# Minibinder variants against a PTS system protein

The target is a PTS system protein from Mycoplasmatota, possibly a single domain of it.

Target sequence: MTKKDKFNLVLLTIFTFGFCWLHWHLQNKKRKNIILGKKDLNISDAKSDELISLLGGVDNIISLSAKGSKLIVEVSDKNIVNVNQIKSKKIASGIMISTSKITLIMGEQAHSYAQKFNK

Starting minibinder sequence: GKYYFYFFDKDGNSLEIYFPYEEDGKIPINFHRSFVENVKDEKKRKKMEKLIDEIISKAKKLAKDKSLSEDEVEDKMDEIMDIFEELYLLVNN

Structure prediction before any mutation:
């Protein structure tokens, strides 16, 4: 191989890896947008209203935010939260109830619920 | 106050930890053995068992520690919930 052919092969290799990195970067960006709820169109007004009702209504919700796969809800009165229906409707895969906080593990939809609640 | 952890997989197997904060440290733990027995991948099953053991151990320790403030209890609850999230990701990936 000539010196020019070796140089062209190195450039082609760099270009190929650059394209693969760009493709992977675009796929990661797409996944980030889904997690942040920017591309998630799956939370209807009806689903959002259902969860708010099961949490004791909008007046019971002090704050509703998402972190990772978790929806974190501060409530005024945890005793009016319908935990049994949240379980039976399988709205979340994990539920934590503490003194004034309810944490729901639901994956990608956590950010969609938080975005819709906070507008 | 009363504290509650509940986690379930897509097949309805569950891990439930319920402890009244003000009772004598007894923790009712309801654990479906099928949660781990039906996992065919031994490496995944062992990792799930480790996470579950860690959750149960931390919950028992939290229930026994009467010296913590309410904010400190909430922080410890959040630590346990992070392990539940790790379990969720393991089960669903």
């Amino acid at each position: 191989m000539t010196k020019k052919d070796k140089f062209n092969l190195v450039l082609l290799t760099i270009f190929t890896f650059g394209f693969c990195w760009l493709h992977w970067h675009l796929q990661n960006k797409k996944r980030k947008n889904i997690i942040l709820g920017k591309k998630d169109l799956n939370i209807s007004d009806a689903k959002s209203d259902e969860l708010i009702s099961l949490l004791g209504g909008v007046d019971n919700i002090i704050s509703l935010s998402a972190k990772g796969s978790k929806l974190i809800v501060e409530v005024s009165d945890k005793n009016i939260v319908n935990v049994n229906q949240i379980k039976s409707k399988k709205i979340a895969s994990g539920i934590m109830i503490s003194t004034s906080k309810i944490t729901l593990i639901m994956g990608e939809q956590a950010h969609s619920y938080a975005q819709k609640f906070n507008k | 106050g009363k504290y509650y952890f509940y986690f379930f997989d897509k097949d309805g197997n569950s891990l439930e930890i319920y402890f009244p904060y003000e009772e004598d440290g007894k923790i009712p733990i309801n654990f479906h053995r099928s949660f781990v027995e039906n996992v065919k991948d031994e490496k995944k099953r062992k990792k799930m068992e480790k996470l579950i053991d860690e959750i149960i151990s931390k919950a028992k320790k939290l229930a026994k520690d009467k010296s913590l403030s309410e904010d400190e209890v909430e922080d410890k609850m959040d630590e346990i919930m992070d392990i539940f999230e790790e379990l969720y990701l393991l089960v669903n990936n």

All structures and binding effects described here are computed predictions, not measurements.

## 1. D71E+D78E

Both replacements lengthen an acidic side chain in the binder's third helix. D71 has no lasting contact with the target, while D78 forms a salt bridge with target K101.

The variant ranks worse than the starting design, which remains the reference. E78 keeps the bridge and E71 stays clear of the target, but the binder's pose shifts. The longer side chains may fit less comfortably, though the contacts do not show which is responsible.

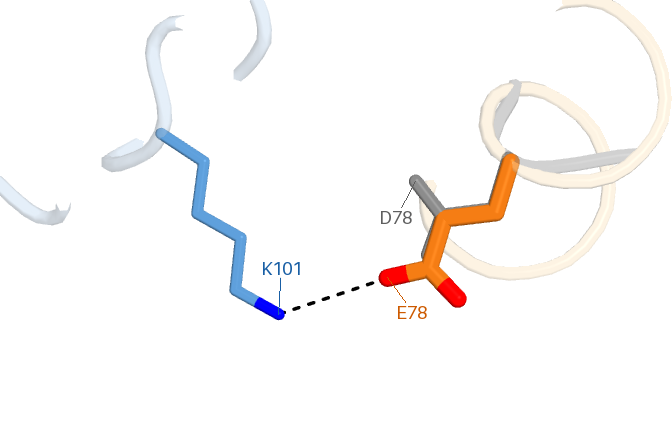
D78E beside target K101, with the old binder overlaid on the new pose, the old side chain gray, the new one orange and the target blue. Here and below, any dashes link polar atoms that lie close in one sampled model; the discussion ignores those that don't recur across predictions.

## 2. Y3V+E85K

Binder Y3, in the first strand, rests against target S98 and T99. Binder E85, in the third helix, lies against target S69 and K70, hydrogen-bonding to the backbone of S69 and forming a salt bridge with K70.

This variant ranks far worse, and its position on the target cannot be predicted reliably. A lysine facing target K70 would plausibly turn attraction into repulsion, but valine also removes an aromatic surface, so the loss cannot be assigned to either alone.

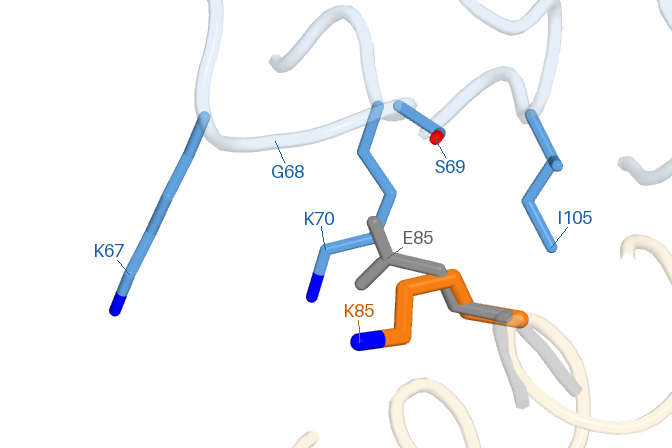
E85K near target K67, G68, S69, K70 and I105, with the variant overlaid on the earlier design's pose.

## 3. N13G+V91Q

Binder N13 sits in a loop and V91 near the end of the third helix. Neither touches the target consistently.

The pair ranks better and becomes the reference. G13 and Q91 also stay off the target, so contacts do not explain the gain. Glycine may ease a turn and glutamine generally suits a helix better than valine, so the benefit could lie in the binder's own fold.

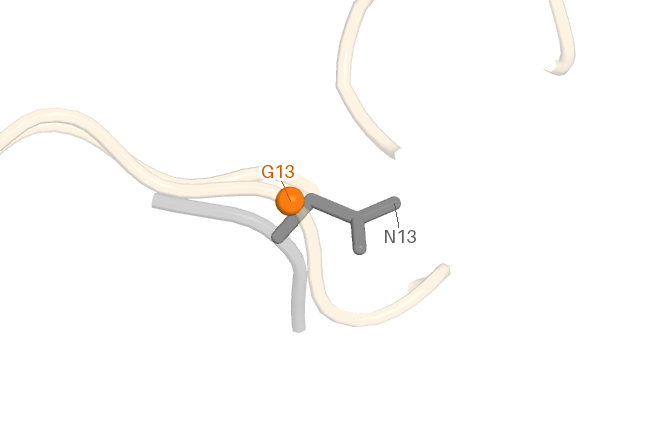
N13G, with no target residue near enough to draw.

## 4. F8E

Binder F8, in the first strand, lies against target K90, A92 and S93, and its backbone hydrogen-bonds to that of S93.

The variant ranks better, and E8 is carried forward in the new reference. Glutamate keeps the backbone bond and the contact with K90, gives up the packing against A92 and S93, and adds a salt bridge to K90. This lysine-bearing loop of the target appears to suit a complementary charge more than a hydrophobic ring.

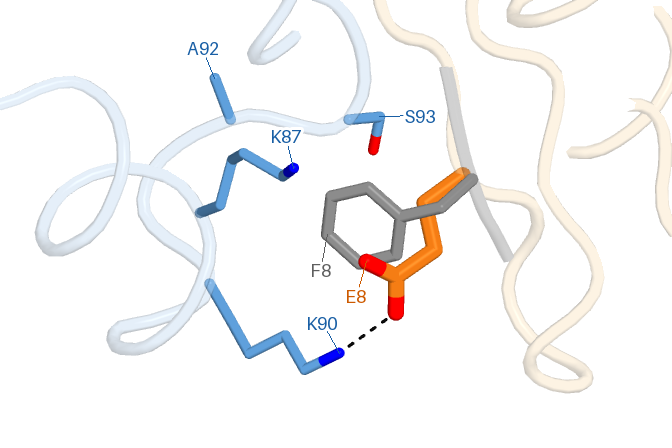
F8E with target K87, K90, A92 and S93.

## 5. P28N+F35L

Binder P28 is in the third strand and F35 in the first helix, both without a regular target partner.

Together the replacements rank better, and both join the reference. Neither new residue engages the target. Removing proline restores a backbone NH that a strand can use, and leucine may fit the helix well, but both explanations are inferences and the effects are not separated.

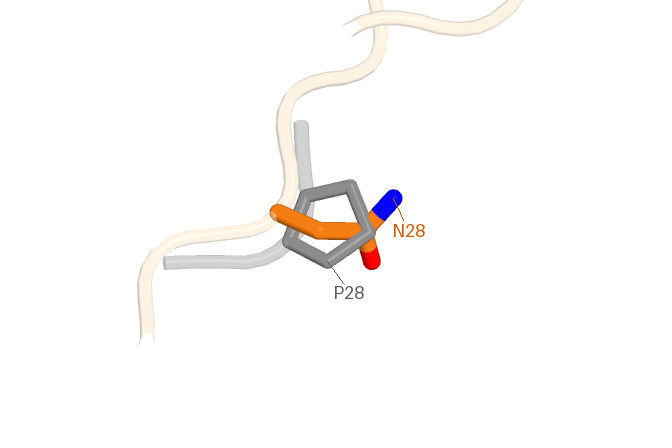
P28N, with no target residue close enough to show.

## 6. K2W

Binder K2, at the start of the first strand, makes a backbone hydrogen bond to target K78.

The ranking is essentially unchanged, so the reference keeps K2. W2 preserves that bond, lies against target K78 and I97, and hydrogen-bonds to target N79. Added contact at this end of the strand brings no clear predicted benefit, perhaps because the ring remains partly exposed.

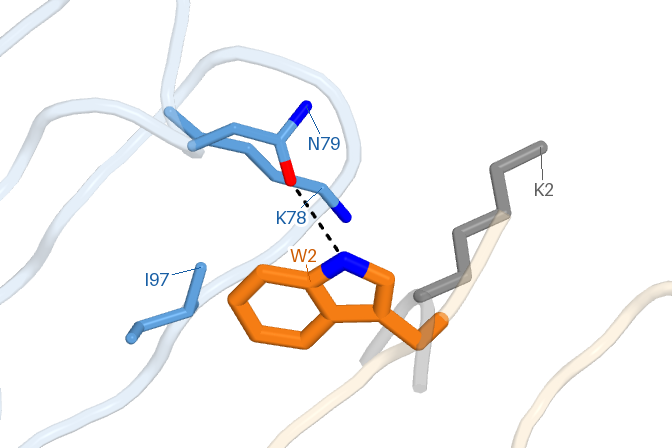
K2W with target K78, N79 and I97, the old binder overlaid on the new pose.

## 7. E22D

Binder E22 is a loop residue that does not steadily reach the target.

The variant ranks level with the reference and is not retained. D22 keeps the charge and likewise has no target partner. Elsewhere, binder E74 gains a hydrogen bond to the backbone of target T99 and binder M81 meets target G94, with no evident effect on the ranking.

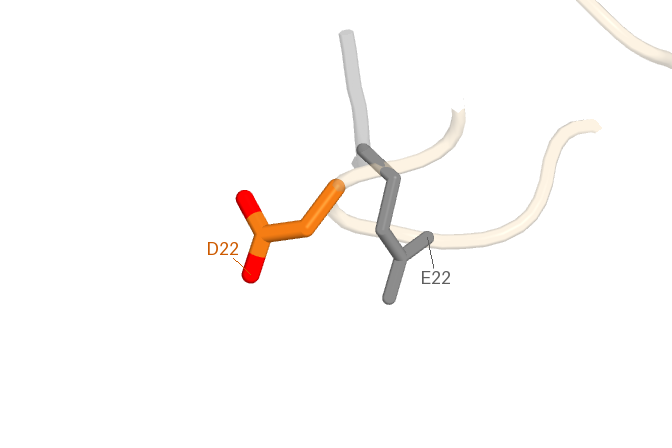
E22D, with no target residue within drawing distance.

## 8. K2R+Y6W

Binder K2 has its backbone bond to target K78. Binder Y6, midway along the first strand, lies against target K87 and I95 and pairs with the backbone of I95.

The result is about even, and the reference stands. R2 and W6 keep these interactions, and the larger ring also reaches target S93 and G94. Binder Y4 gains contact with target K87, while binder F7 loses its contact with S93. Packing seems to be redistributed more than improved.

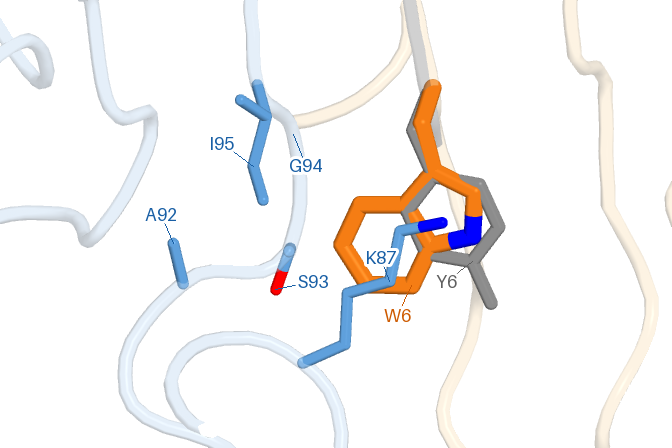
Y6W with target K87, A92, S93, G94 and I95.

## 9. F7Y+D78N

Binder F7, in the first strand, rests on target S93. Binder D78 makes the salt bridge to target K101.

The ranking hardly moves, and neither replacement is kept. Y7 holds the contact with S93, while neutral N78 only grazes target M96 and K101. The bridge from position 78 looks dispensable, possibly because binder E74 also pairs with K101, although a compensating gain from Y7 cannot be excluded.

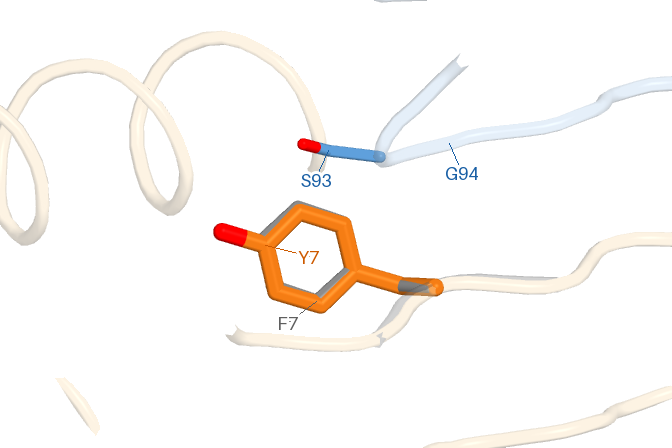
F7Y beside target S93 and G94.

## 10. E70H+M81Y

Both positions are in the third helix. Binder E70 touches and hydrogen-bonds to target T99, and binder M81 nestles among target I95, M96, T103 and I105.

The variant ranks worse than the reference. H70 preserves the interactions with T99. Y81 keeps methionine's partners, reaches target K70, and hydrogen-bonds to the backbone of target G94, I95, M96 and T103. Despite these additions, a rigid ring with a polar tip may suit this largely hydrophobic patch less than flexible methionine. Losing the charge at binder position 70 could also matter.

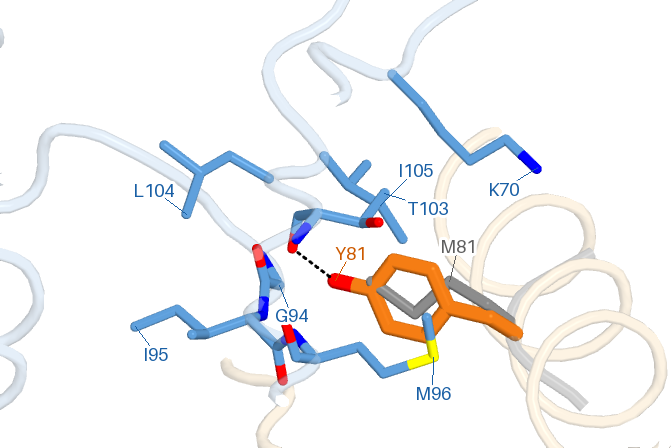
M81Y among target K70, G94, I95, M96, T103, L104 and I105.

## 11. Y4N

Binder Y4, in the first strand, hydrogen-bonds to target K87, touches target I97 and pairs with its backbone.

The variant ranks about the same, leaving Y4 in the reference. N4 loses the bond to K87 but keeps both interactions with I97, and binder M81 picks up contact with target G94. Strand pairing appears to matter more here than the tyrosine side chain.

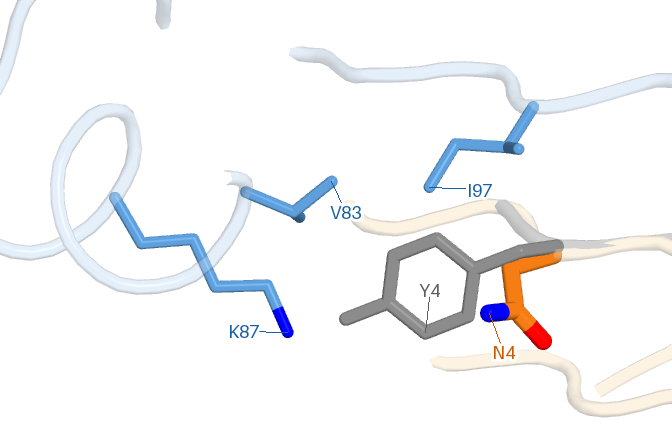
Y4N with target V83, K87 and I97.

## 12. Y6V+M77F

Binder Y6 lies against target K87 and I95. Binder M77, in the third helix, touches target M96 and S98.

This combination ranks far worse. V6 keeps its packing and backbone pairing with I95 but no longer reaches K87, and F77 touches only M96. Binder Y3 and E74 gain hydrogen bonds to target T99, but E74 loses its bridge to target K101 and binder Y88 its bond to the backbone of target G107. A shorter side chain on the strand, a stiffer one on the helix, or both may disturb the fit.

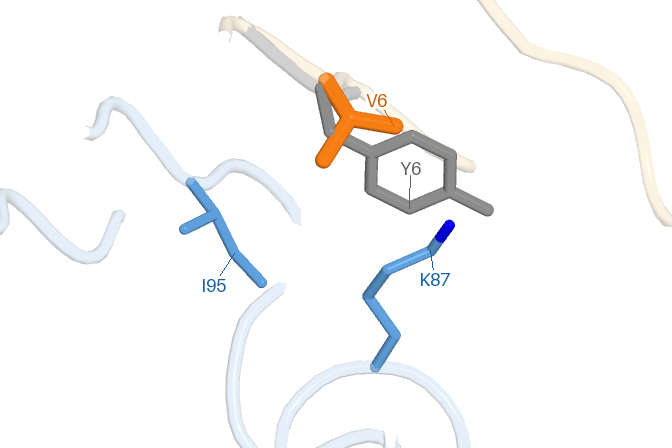
Y6V beside target K87 and I95.

## 13. Y3V+Y6M

Both tyrosines belong to the binder's first strand. In the reference, Y3 rests on target S98, and Y6 on target K87 and I95.

The variant ranks worse and is set aside. M6 keeps the contacts of Y6, including the backbone pairing, whereas V3 leaves S98 and only brushes target I97. Y3V is shared with variant 2, which suggests that valine is too small here, though it is never tested alone and the lost ring at position 6 may contribute.

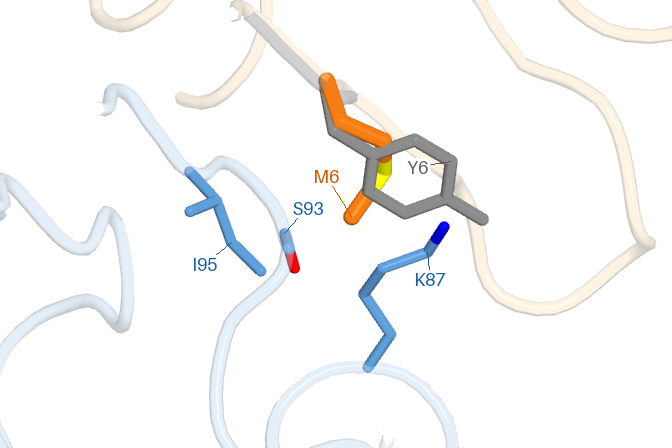
Y6M with target K87, S93 and I95.

## 14. F7M+L89T

Binder F7 lies against target S93. Binder L89, late in the third helix, makes only glancing contact with target S69.

The pair ranks far worse. M7 merely skims target S93 and G94, and T89 has no persistent target contact. Binder E8 gains packing against target K90 and binder E74 gains hydrogen bonds to target T99, without rescuing the variant. The lost contacts seem small for such a drop. Removing the ring, or putting a polar, branched threonine in the helix, may also unsettle the binder's own packing.

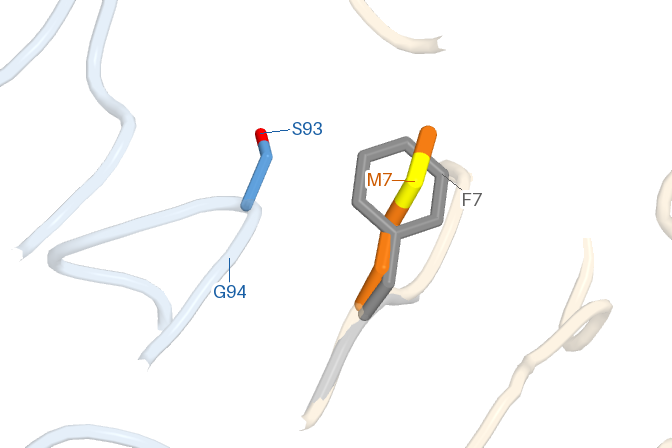
F7M near target S93 and G94.

## 15. F5I+E70M

Binder F5, in the first strand, sits against target M96. Binder E70 touches and hydrogen-bonds to target T99.

The variant ranks far worse than the reference. I5 makes only slight contact with target I95 and M96, and M70 touches T99 without the hydrogen bond. Binder Y4 gains contact with target V83. Poorer cover of M96 and the loss of a polar interaction are both plausible causes. As in variant 10, the glutamate at position 70 is replaced alongside another residue, so its role remains uncertain.

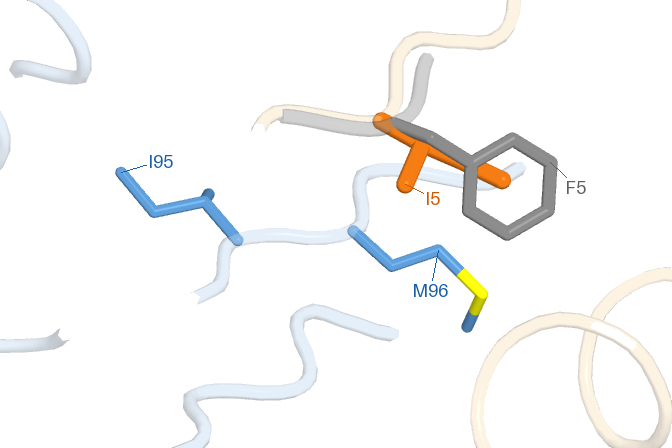
F5I beside target I95 and M96.

## 16. Y88F

Binder Y88, in the third helix, lies against target S69, S93, I105 and G107 and hydrogen-bonds to the backbone of G107.

There is no clear change in rank, and the reference keeps Y88. F88 retains all the packing without the hydrogen bond, and binder M81 gains contact with target G94. The ring seems to do the useful work, with the hydroxyl optional.

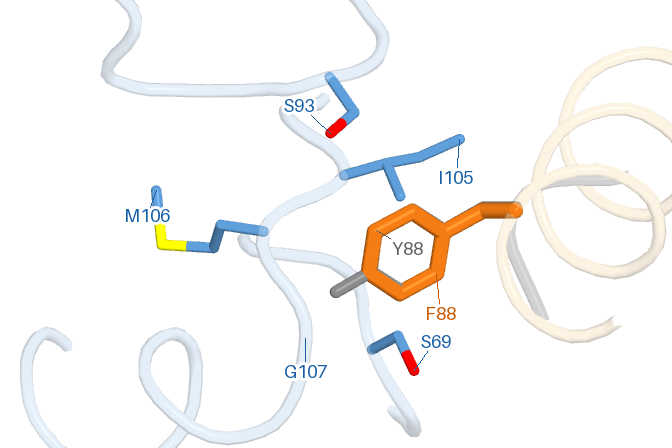
Y88F with target S69, S93, I105, M106 and G107.

## 17. Y6W

This replacement is now made alone, at the binder tyrosine that touches target K87 and I95 and pairs with the backbone of I95.

It ranks on a par with the reference and is not adopted. As in variant 8, W6 keeps those interactions and extends to target S93 and G94, while binder Y4 gains contact with K87 and binder F7 loses S93. The site appears to accept a larger ring without rewarding it.

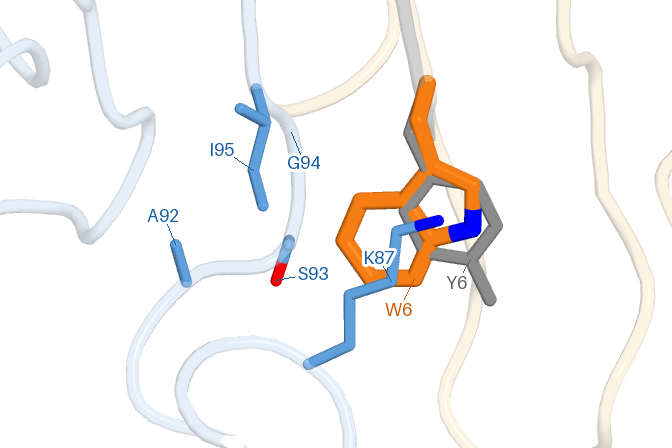
Y6W alongside target K87, A92, S93, G94 and I95.

## The best design and what the target favors

The best design is variant 5, carrying F8E+N13G+P28N+F35L+V91Q. It ranks far better than the start, and its interface is predicted with confidence. Of these replacements, only F8E contacts the target.

Final sequence: GKYYFYFEDKDGGSLEIYFPYEEDGKININFHRSLVENVKDEKKRKKMEKLIDEIISKAKKLAKDKSLSEDEVEDKMDEIMDIFEELYLLQNN

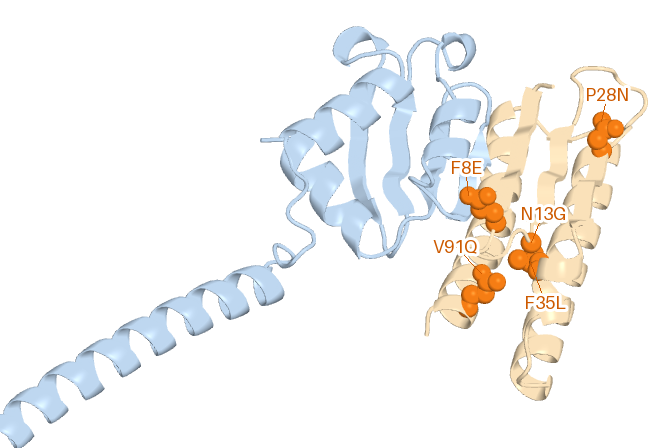
The final complex, with the target pale blue, the binder pale orange and side chains that differ from the start shown as orange spheres.

The predictions favor a binder strand paired along the target's strand, with the backbones of binder positions 4, 6 and 8 bonded to target I97, I95 and S93. Position 8 prefers glutamate to phenylalanine opposite target K90, the only gain traced to a single replacement. Position 4 tolerates asparagine, and position 6 accepts tyrosine or tryptophan. Aromatic residues at binder positions 3, 5, 6 and 7 look worth keeping: every variant with a nonaromatic residue at any of them ranks worse or far worse, although each carries a second replacement.

On the third helix, the predictions favor keeping flexible M77 and M81 against the patch around target M96, and tyrosine or phenylalanine at position 88 against target I105. Acidic binder residues meet the target's lysines: E16 pairs with K87, E74 and D78 with K101, and D82 and E85 with K70. Binder E70 bonds to target T99. Of these acids, D78 appears able to lose its charge.

Paired replacements also argue against a positive charge at binder position 85, rings at 77 or 81, threonine at 89, and lengthening both D71 and D78. Extra contact alone, as with tryptophan at position 2 or 6, does not improve predicted binding, while replacements away from the interface can.